The binder covers a largely helical surface of a membrane protein from Bacillaceae, where acidic side chains lie among tyrosines and aliphatic residues. It is a nanobody (VHH), and all three of its CDR loops reach this surface.

Target: MNYHEIKQTLEEKKHHLVDKLKDPNLLSEQKIEIQNAIDNYEYIIELTEMNHYKRGTLIEGASDNE

Starting binder: EVQLLESGGGEVQPGGSLRLSCAASGFTLGLFQMSWYRQAPGKQREWVSTIFVEIITRYAESVKGRFTISRDNAKNTLYLQMSSLRAEDTAVYYCAKPVGVVRRRGRRGPSGMYWGQGTLVTVKP

Predicted structure:
Amino acid sequence: MNYHEIKQTLEEKKHHLVDKLKDPNLLSEQKIEIQNAIDNYEYIIELTEMNHYKRGTLIEGASDNE
Amino acid sequence: EVQLLESGGGEVQPGGSLRLSCAASGFTLGLFQMSWYRQAPGKQREWVSTIFVEIITRYAESVKGRFTISRDNAKNTLYLQMSSLRAEDTAVYYCAKPVGVVRRRGRRGPSGMYWGQGTLVTVKP
Repeated sequence: MNYHEIKQTLEEKKHHLVDKLKDPNLLSEQKIEIQNAIDNYEYIIELTEMNHYKRGTLIEGASDNE
Repeated sequence: EVQLLESGGGEVQPGGSLRLSCAASGFTLGLFQMSWYRQAPGKQREWVSTIFVEIITRYAESVKGRFTISRDNAKNTLYLQMSSLRAEDTAVYYCAKPVGVVRRRGRRGPSGMYWGQGTLVTVKP
């Protein structure tokens, strides 16, 4: 799978979660979990972009902690 | 409350195979990246593998081609299939889940990790 296909797949999964937040029957705990998952997909997309342009790594353990 | 319980460790001969399991509770495992780490006696904990989504997986060079990370989202369980095991694979194996994502100085990153208690894998000499 190439970079554009990977990024498109991640974006689609993120958008599915955004749509799930529109469900009026969600419990507060469920909304928090879905938002955390969206934030994690945004992180993965950022890592994928950085890895493609050789500005970072997709692998854990090399991230800058501050 | 997030909990991670590893199992499936044991003794095995060189060249053998084991499947490790990590049963997750308190969160939906399939929504998050999940990782395996290991720690051999006297060494620092080292990264082994990460599953970001089912089609995006990554491995440490030392295990590439021998280990496979996967998960069963219906069972809320992460797996590590290990094959062609070697003495240097002897370690306590841990699964890990990011606590959350924070943004500092324009970069996103995990704010920390939840860890399981670990499962011991011993590859006999």

Residues are numbered sequentially along each chain, not by an antibody scheme. Every structure and every effect on binding described here is computed rather than measured. Each design edits the reference, meaning the best binder so far, which at first is the starting sequence.

The first design combines F32Y and Q33F in CDR1. Phe32 rests against the target's Glu33, Asn36, Ala37 and Asn40, while Gln33 only grazes its Asn40 and Tyr43. Predicted binding is weaker, and the binder cannot be placed with confidence. Two enlarged neighbours may crowd the helix, but their effects cannot be separated here.

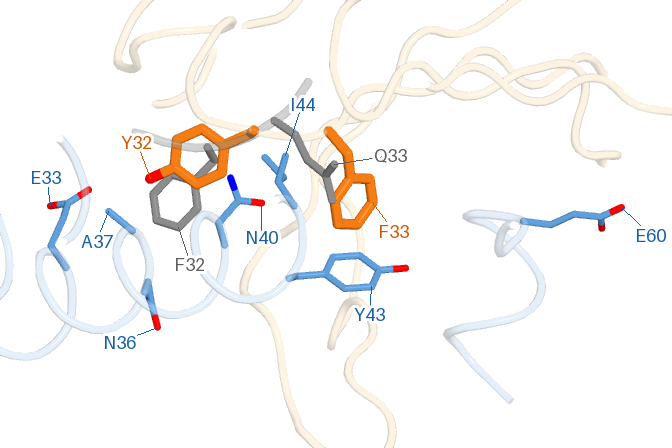
F32Y and Q33F near target Glu33, Asn36, Ala37, Asn40 and Tyr43, with old side chains gray, new ones orange and target residues blue. In every panel, a dashed line is a polar contact in that particular model; the text goes by what most predictions agree on, which may be fewer bonds.

R105G removes a CDR3 side chain that just brushes the target's Glu66. Predicted affinity is about the same, so the reference stays. The glycine has no steady partner, and the arginine probably adds little to the interface.

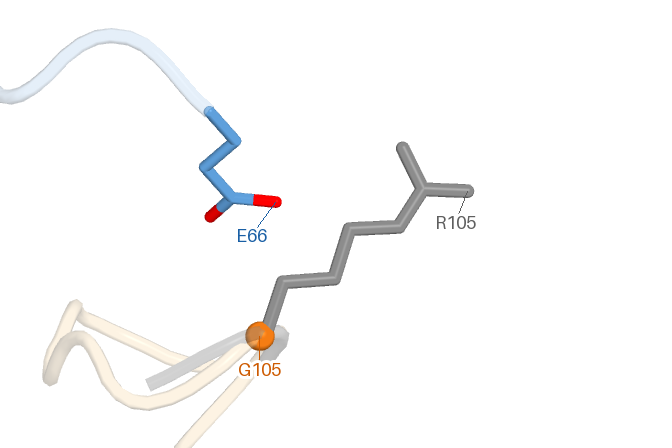
R105G beside target Glu66.

F32H puts an imidazole in place of the phenyl ring lying on target Glu33, Asn36, Ala37 and Asn40. The result is a poorer predicted binder, with no reliable pose. Histidine is smaller and more polar, and may cover the alanine and the nearby side-chain carbons less well.

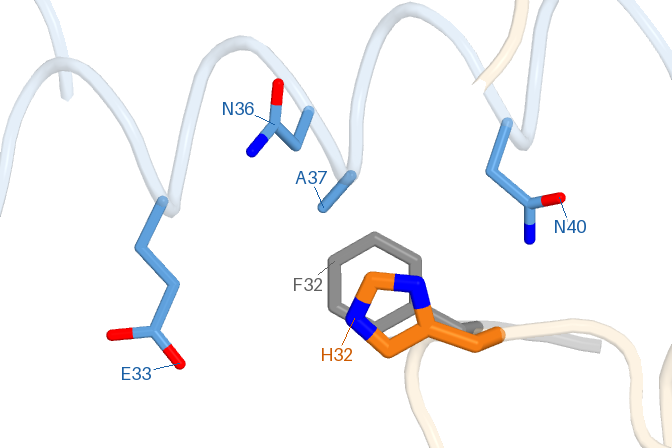
F32H with target Glu33, Asn36, Ala37 and Asn40.

F32Y, on its own, adds a hydroxyl to that same ring on the same patch. Predicted affinity is lower, and the binder's placement is uncertain. This edit is therefore unfavorable even without Q33F, perhaps because the site has neither room nor a partner for a polar tip.

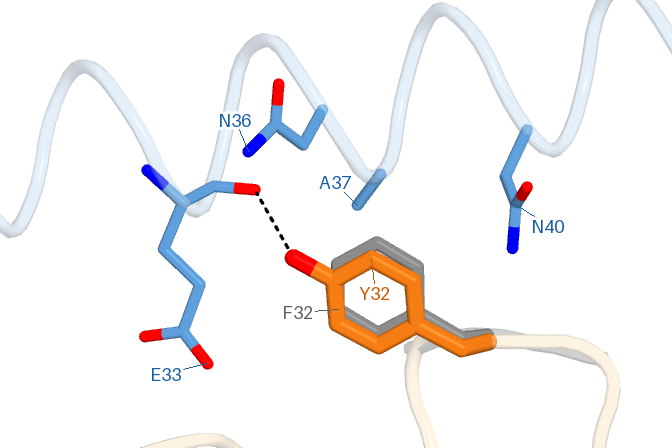
F32Y with target Glu33, Asn36, Ala37 and Asn40.

R58E reverses a charge in CDR2, where the binder's Arg58 leans on the target's Leu58. Predicted binding is stronger, and this design becomes the reference. Glu58 makes no lasting contact, but the binder shifts: its Gln33 meets target Ile44, and its Phe52 gains a backbone hydrogen bond with target Tyr41. Meanwhile, binder Val53 leaves target Leu10, and binder Arg108 loses a backbone hydrogen bond with target Glu46. The benefit seems indirect, arising from how the whole binder sits.

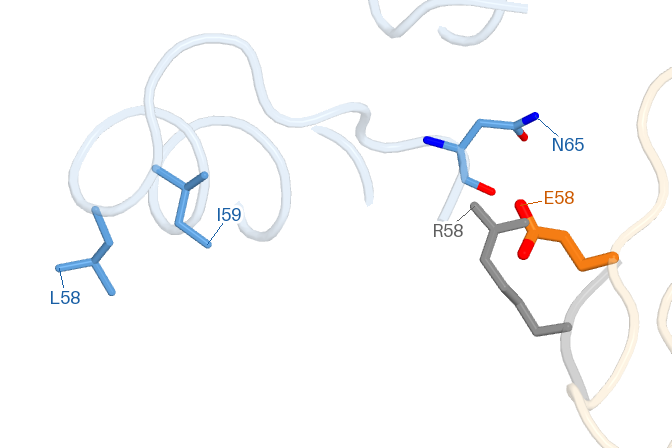
R58E near target Leu58, Ile59 and Asn65.

F52Y adds a hydroxyl to the CDR2 residue that lies against target Ile44 and shares that backbone hydrogen bond with Tyr41. Predicted affinity is higher, and the edit is carried forward. Tyr52 keeps both interactions, so the contacts do not explain the gain.

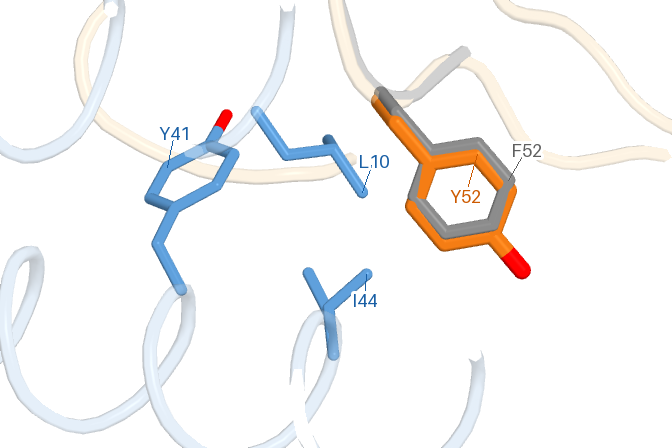
F52Y with target Leu10, Tyr41 and Ile44.

Q33T shortens a CDR1 residue that now touches target Asn40 and Ile44 and has a backbone hydrogen bond with Tyr41. This is a poorer predicted binder, and the reference stands. Thr33 hydrogen-bonds to target Asn40, and the pose moves, bringing binder Leu31 to target Ala37 and Asn40. However, backbone hydrogen bonds from the binder's Gly30 and Tyr52 to the target's Lys13 and Tyr41 disappear. In this setting, the losses apparently outweigh the gains.

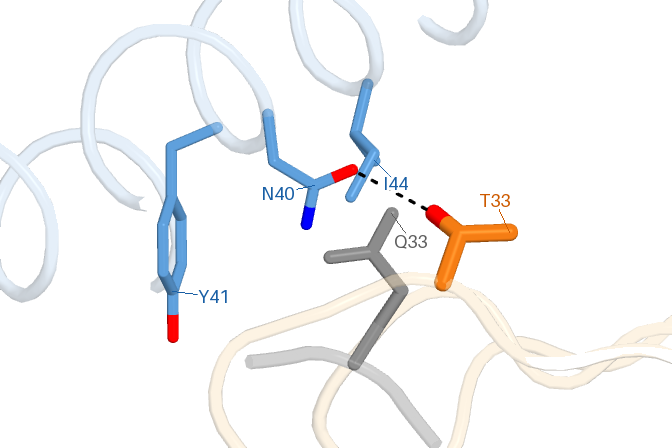
Q33T with target Asn40, Tyr41 and Ile44.

G30E and R108I are made together. Gly30, in CDR1, has a backbone hydrogen bond with target Lys13, while Arg108, in CDR3, forms salt bridges with target Glu42 and Glu46 and lies against Tyr43. Predicted binding is far weaker, and no dependable complex emerges. Isoleucine cannot pair with the glutamates, and replacing glycine may strain CDR1, so either edit could be responsible.

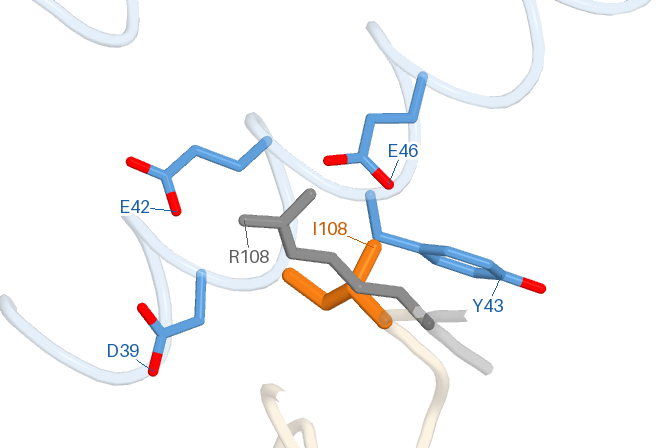
R108I with target Asp39, Glu42, Tyr43 and Glu46.

I55Q places a polar side chain in CDR2, where isoleucine touches target Met1 and Thr9. Predicted affinity is essentially unchanged, and the edit is not kept. Gln55 only skims those residues, which suggests that close packing here matters little.

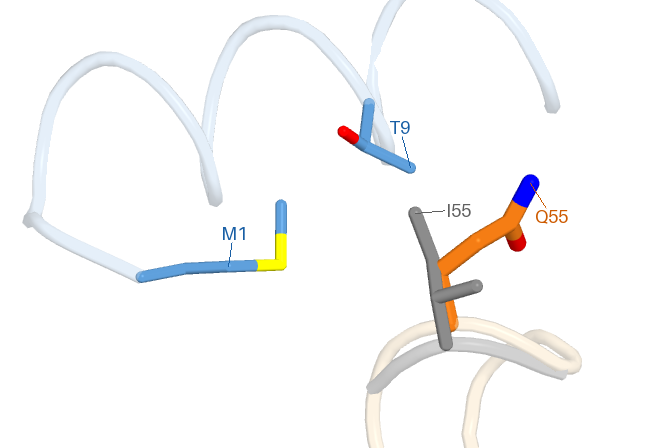
I55Q beside target Met1 and Thr9.

The next design pairs L31F with R108L. Leu31, in CDR1, contacts target Glu33, and Arg108 bridges target Glu42 and Glu46 beside Tyr43. Predicted affinity is much lower. In a shifted pose, Phe31 reaches target Leu17, Ala37 and Asn40, while Leu108 still lies against the arginine's three partners but forms no salt bridges. The missing charge is a plausible cause, although the larger ring may contribute.

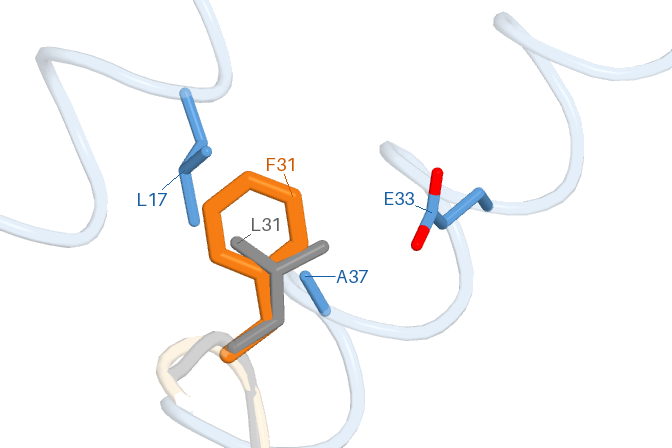
L31F near target Leu17, Glu33 and Ala37, with the old binder laid onto the new pose.

R108M changes only the arginine that pairs with target Glu42 and Glu46, substituting a long, neutral chain. It gives a far poorer predicted binder. Met108 touches target Tyr43 and Glu46, and the binder moves, losing backbone hydrogen bonds to target Lys13 and Tyr41. Its Arg103 picks up a salt bridge with Glu46, without making up the loss. Together with the isoleucine and leucine designs, this suggests that hydrophobic contact cannot replace a well-placed positive charge at this acidic patch.

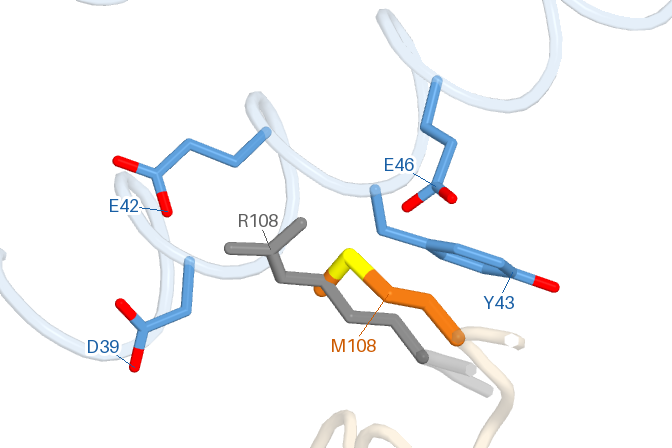
R108M with target Asp39, Glu42, Tyr43 and Glu46.

F32D swaps the CDR1 ring, now against target Glu33, Asn36 and Ala37, for a short acid. Predicted binding is much weaker, with no trustworthy pose. Aspartate offers little packing surface and may repel target Glu33. Like tyrosine and histidine, it brings polarity to a site that seems to prefer a nonpolar ring.

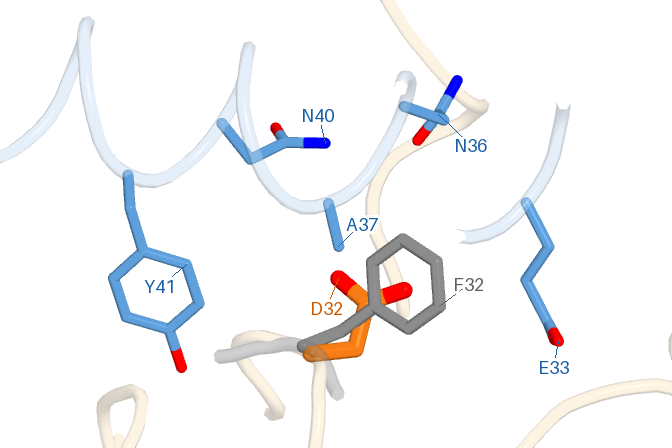
F32D laid onto the earlier design's pose, near target Glu33, Asn36, Ala37 and Asn40.

R107M replaces a CDR3 arginine that rests on target Met50. Predicted affinity is far lower, and the complex is not confidently modelled. That contact alone does not explain the drop, since methionine could also pack there. The charge may help by attracting the acidic target or by supporting the loop's shape.

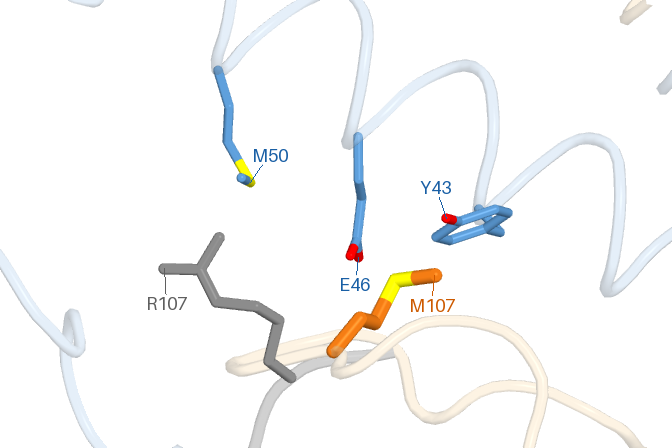
R107M with target Tyr43, Glu46 and Met50.

I56V trims one carbon from a CDR2 side chain nestled against target Ile6, Thr9 and Leu10. The design is a much poorer predicted binder and has no well-defined pose. This mostly hydrophobic patch probably needs the full reach of isoleucine, so a chemically conservative edit can still be costly.

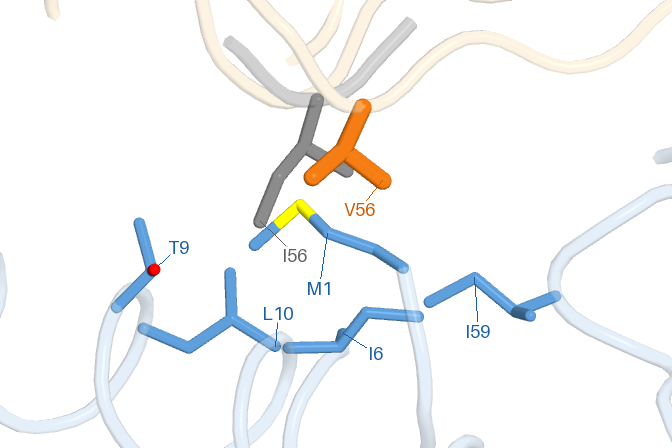
I56V with target Ile6, Thr9 and Leu10.

F27H alters a CDR1 residue that has only glancing contact with target Glu33. Predicted binding is far weaker, and the binder's position is unresolved. So slight a contact cannot account for this. Phenylalanine here often packs into a nanobody's own fold, and it may hold CDR1 in shape.

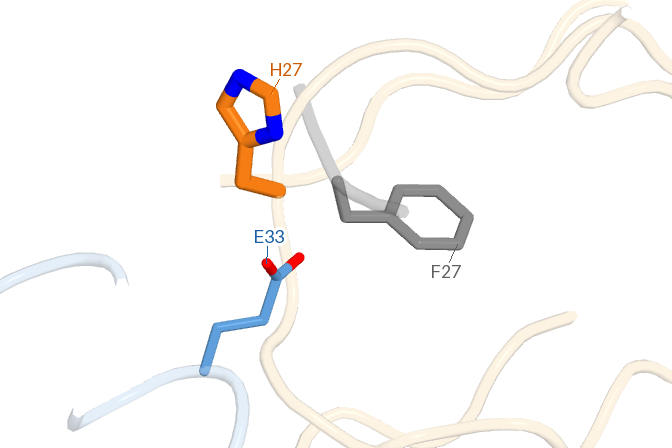
F27H laid onto the earlier design's pose, beside target Glu33.

V53T exchanges a methyl for a hydroxyl in CDR2, where valine now lies against target Lys13. Predicted affinity is higher, making this the new reference. Thr53 sits against target Thr9 instead. A similarly shaped but more polar residue may suit these polar neighbours, though no new hydrogen bond is seen.

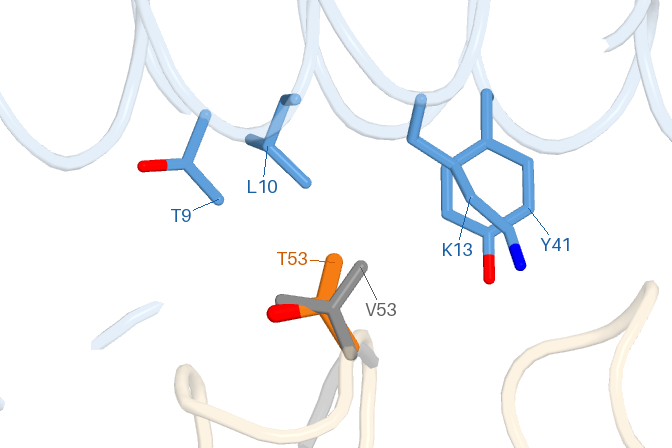
V53T with target Thr9, Leu10, Lys13 and Tyr41.

Q33T is now combined with V101I. Gln33 hydrogen-bonds to target Asn40 and touches Ile44, while Val101, in CDR3, contacts target Asp39, Asn40 and Tyr43. The pair makes a better predicted binder, and both edits join the reference. Thr33 holds target Asn40 through backbone and side-chain hydrogen bonds, and Ile101 lies on target Asp39 and Tyr43. As the pose shifts, the binder's Leu31 and Phe32 also engage Asn40, while backbone bonds to target Lys13 and Tyr41 are lost. Since Q33T alone is unfavorable in an earlier reference, its value may depend on Ile101 or Thr53, or V101I may supply the gain.

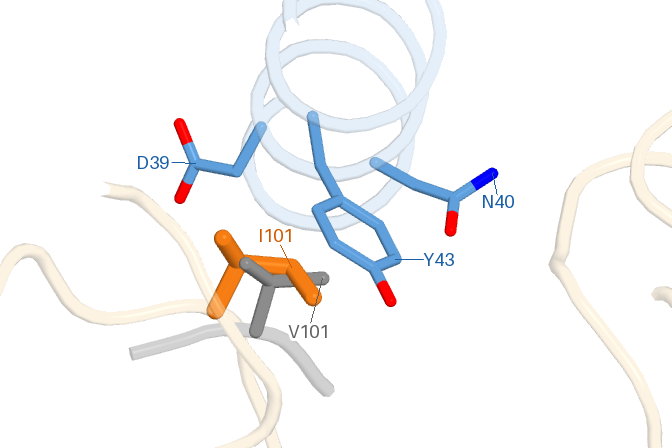
V101I with target Asp39, Asn40 and Tyr43.

T33V keeps the branched shape of the CDR1 threonine bonded to target Asn40 but replaces its hydroxyl with a methyl. Predicted binding is weaker, so threonine stays. Val33 retains the backbone hydrogen bond and touches target Tyr43 and Ile44, while a shift takes binder Ile56 off target Leu10. The new packing apparently does not repay the lost side-chain hydrogen bond.

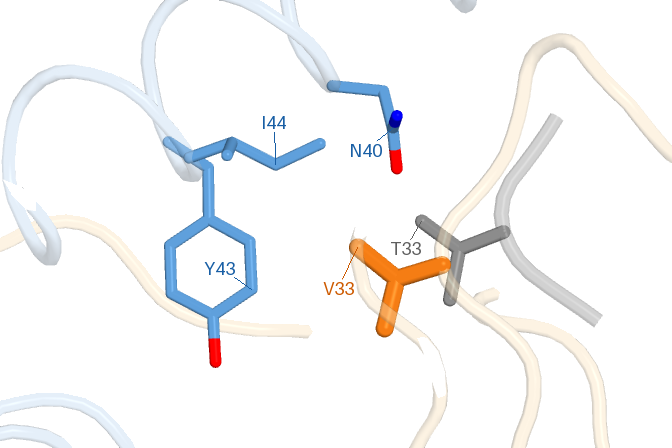
T33V with target Asn40, Tyr43 and Ile44.

The best design overall carries Q33T, F52Y, V53T, R58E and V101I. Its predicted binding is far stronger than that of the start, and its interface is modelled with confidence.

Final binder: EVQLLESGGGEVQPGGSLRLSCAASGFTLGLFTMSWYRQAPGKQREWVSTIYTEIITEYAESVKGRFTISRDNAKNTLYLQMSSLRAEDTAVYYCAKPVGIVRRRGRRGPSGMYWGQGTLVTVKP

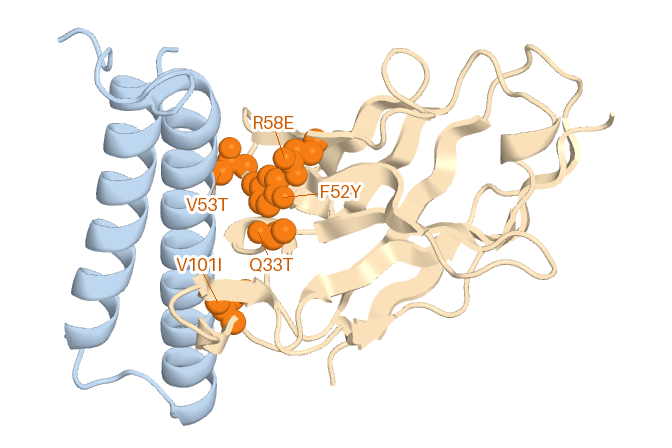
The whole final complex, with the target pale blue, the binder pale orange and side chains that differ from the start as orange spheres.

Against this target, the predictions favor a CDR1 that combines packing with hydrogen bonds: Phe32 spread over target Glu33, Asn36, Ala37 and Asn40, Thr28 bonded to target Glu33, and Leu31 and Thr33 bonded to target Asn40. In CDR2, they favor Tyr52 on target Ile44 and Leu47 and the full length of Ile56 on target Ile6 and Leu10, along with a small polar Thr53 and glutamate over arginine at 58. In CDR3, they favor a positive Arg108 between target Glu42 and Glu46, Arg107 by target Met50, and an aliphatic Ile101, tested only alongside Thr33, on target Asp39 and Tyr43.

Binder positions 55 and 105 appear tolerant of change. The predictions argue against adding polarity at 32, removing the threonine hydroxyl at 33, shortening 56, neutralizing 107 or 108, and replacing Phe27 merely because it hardly meets the target.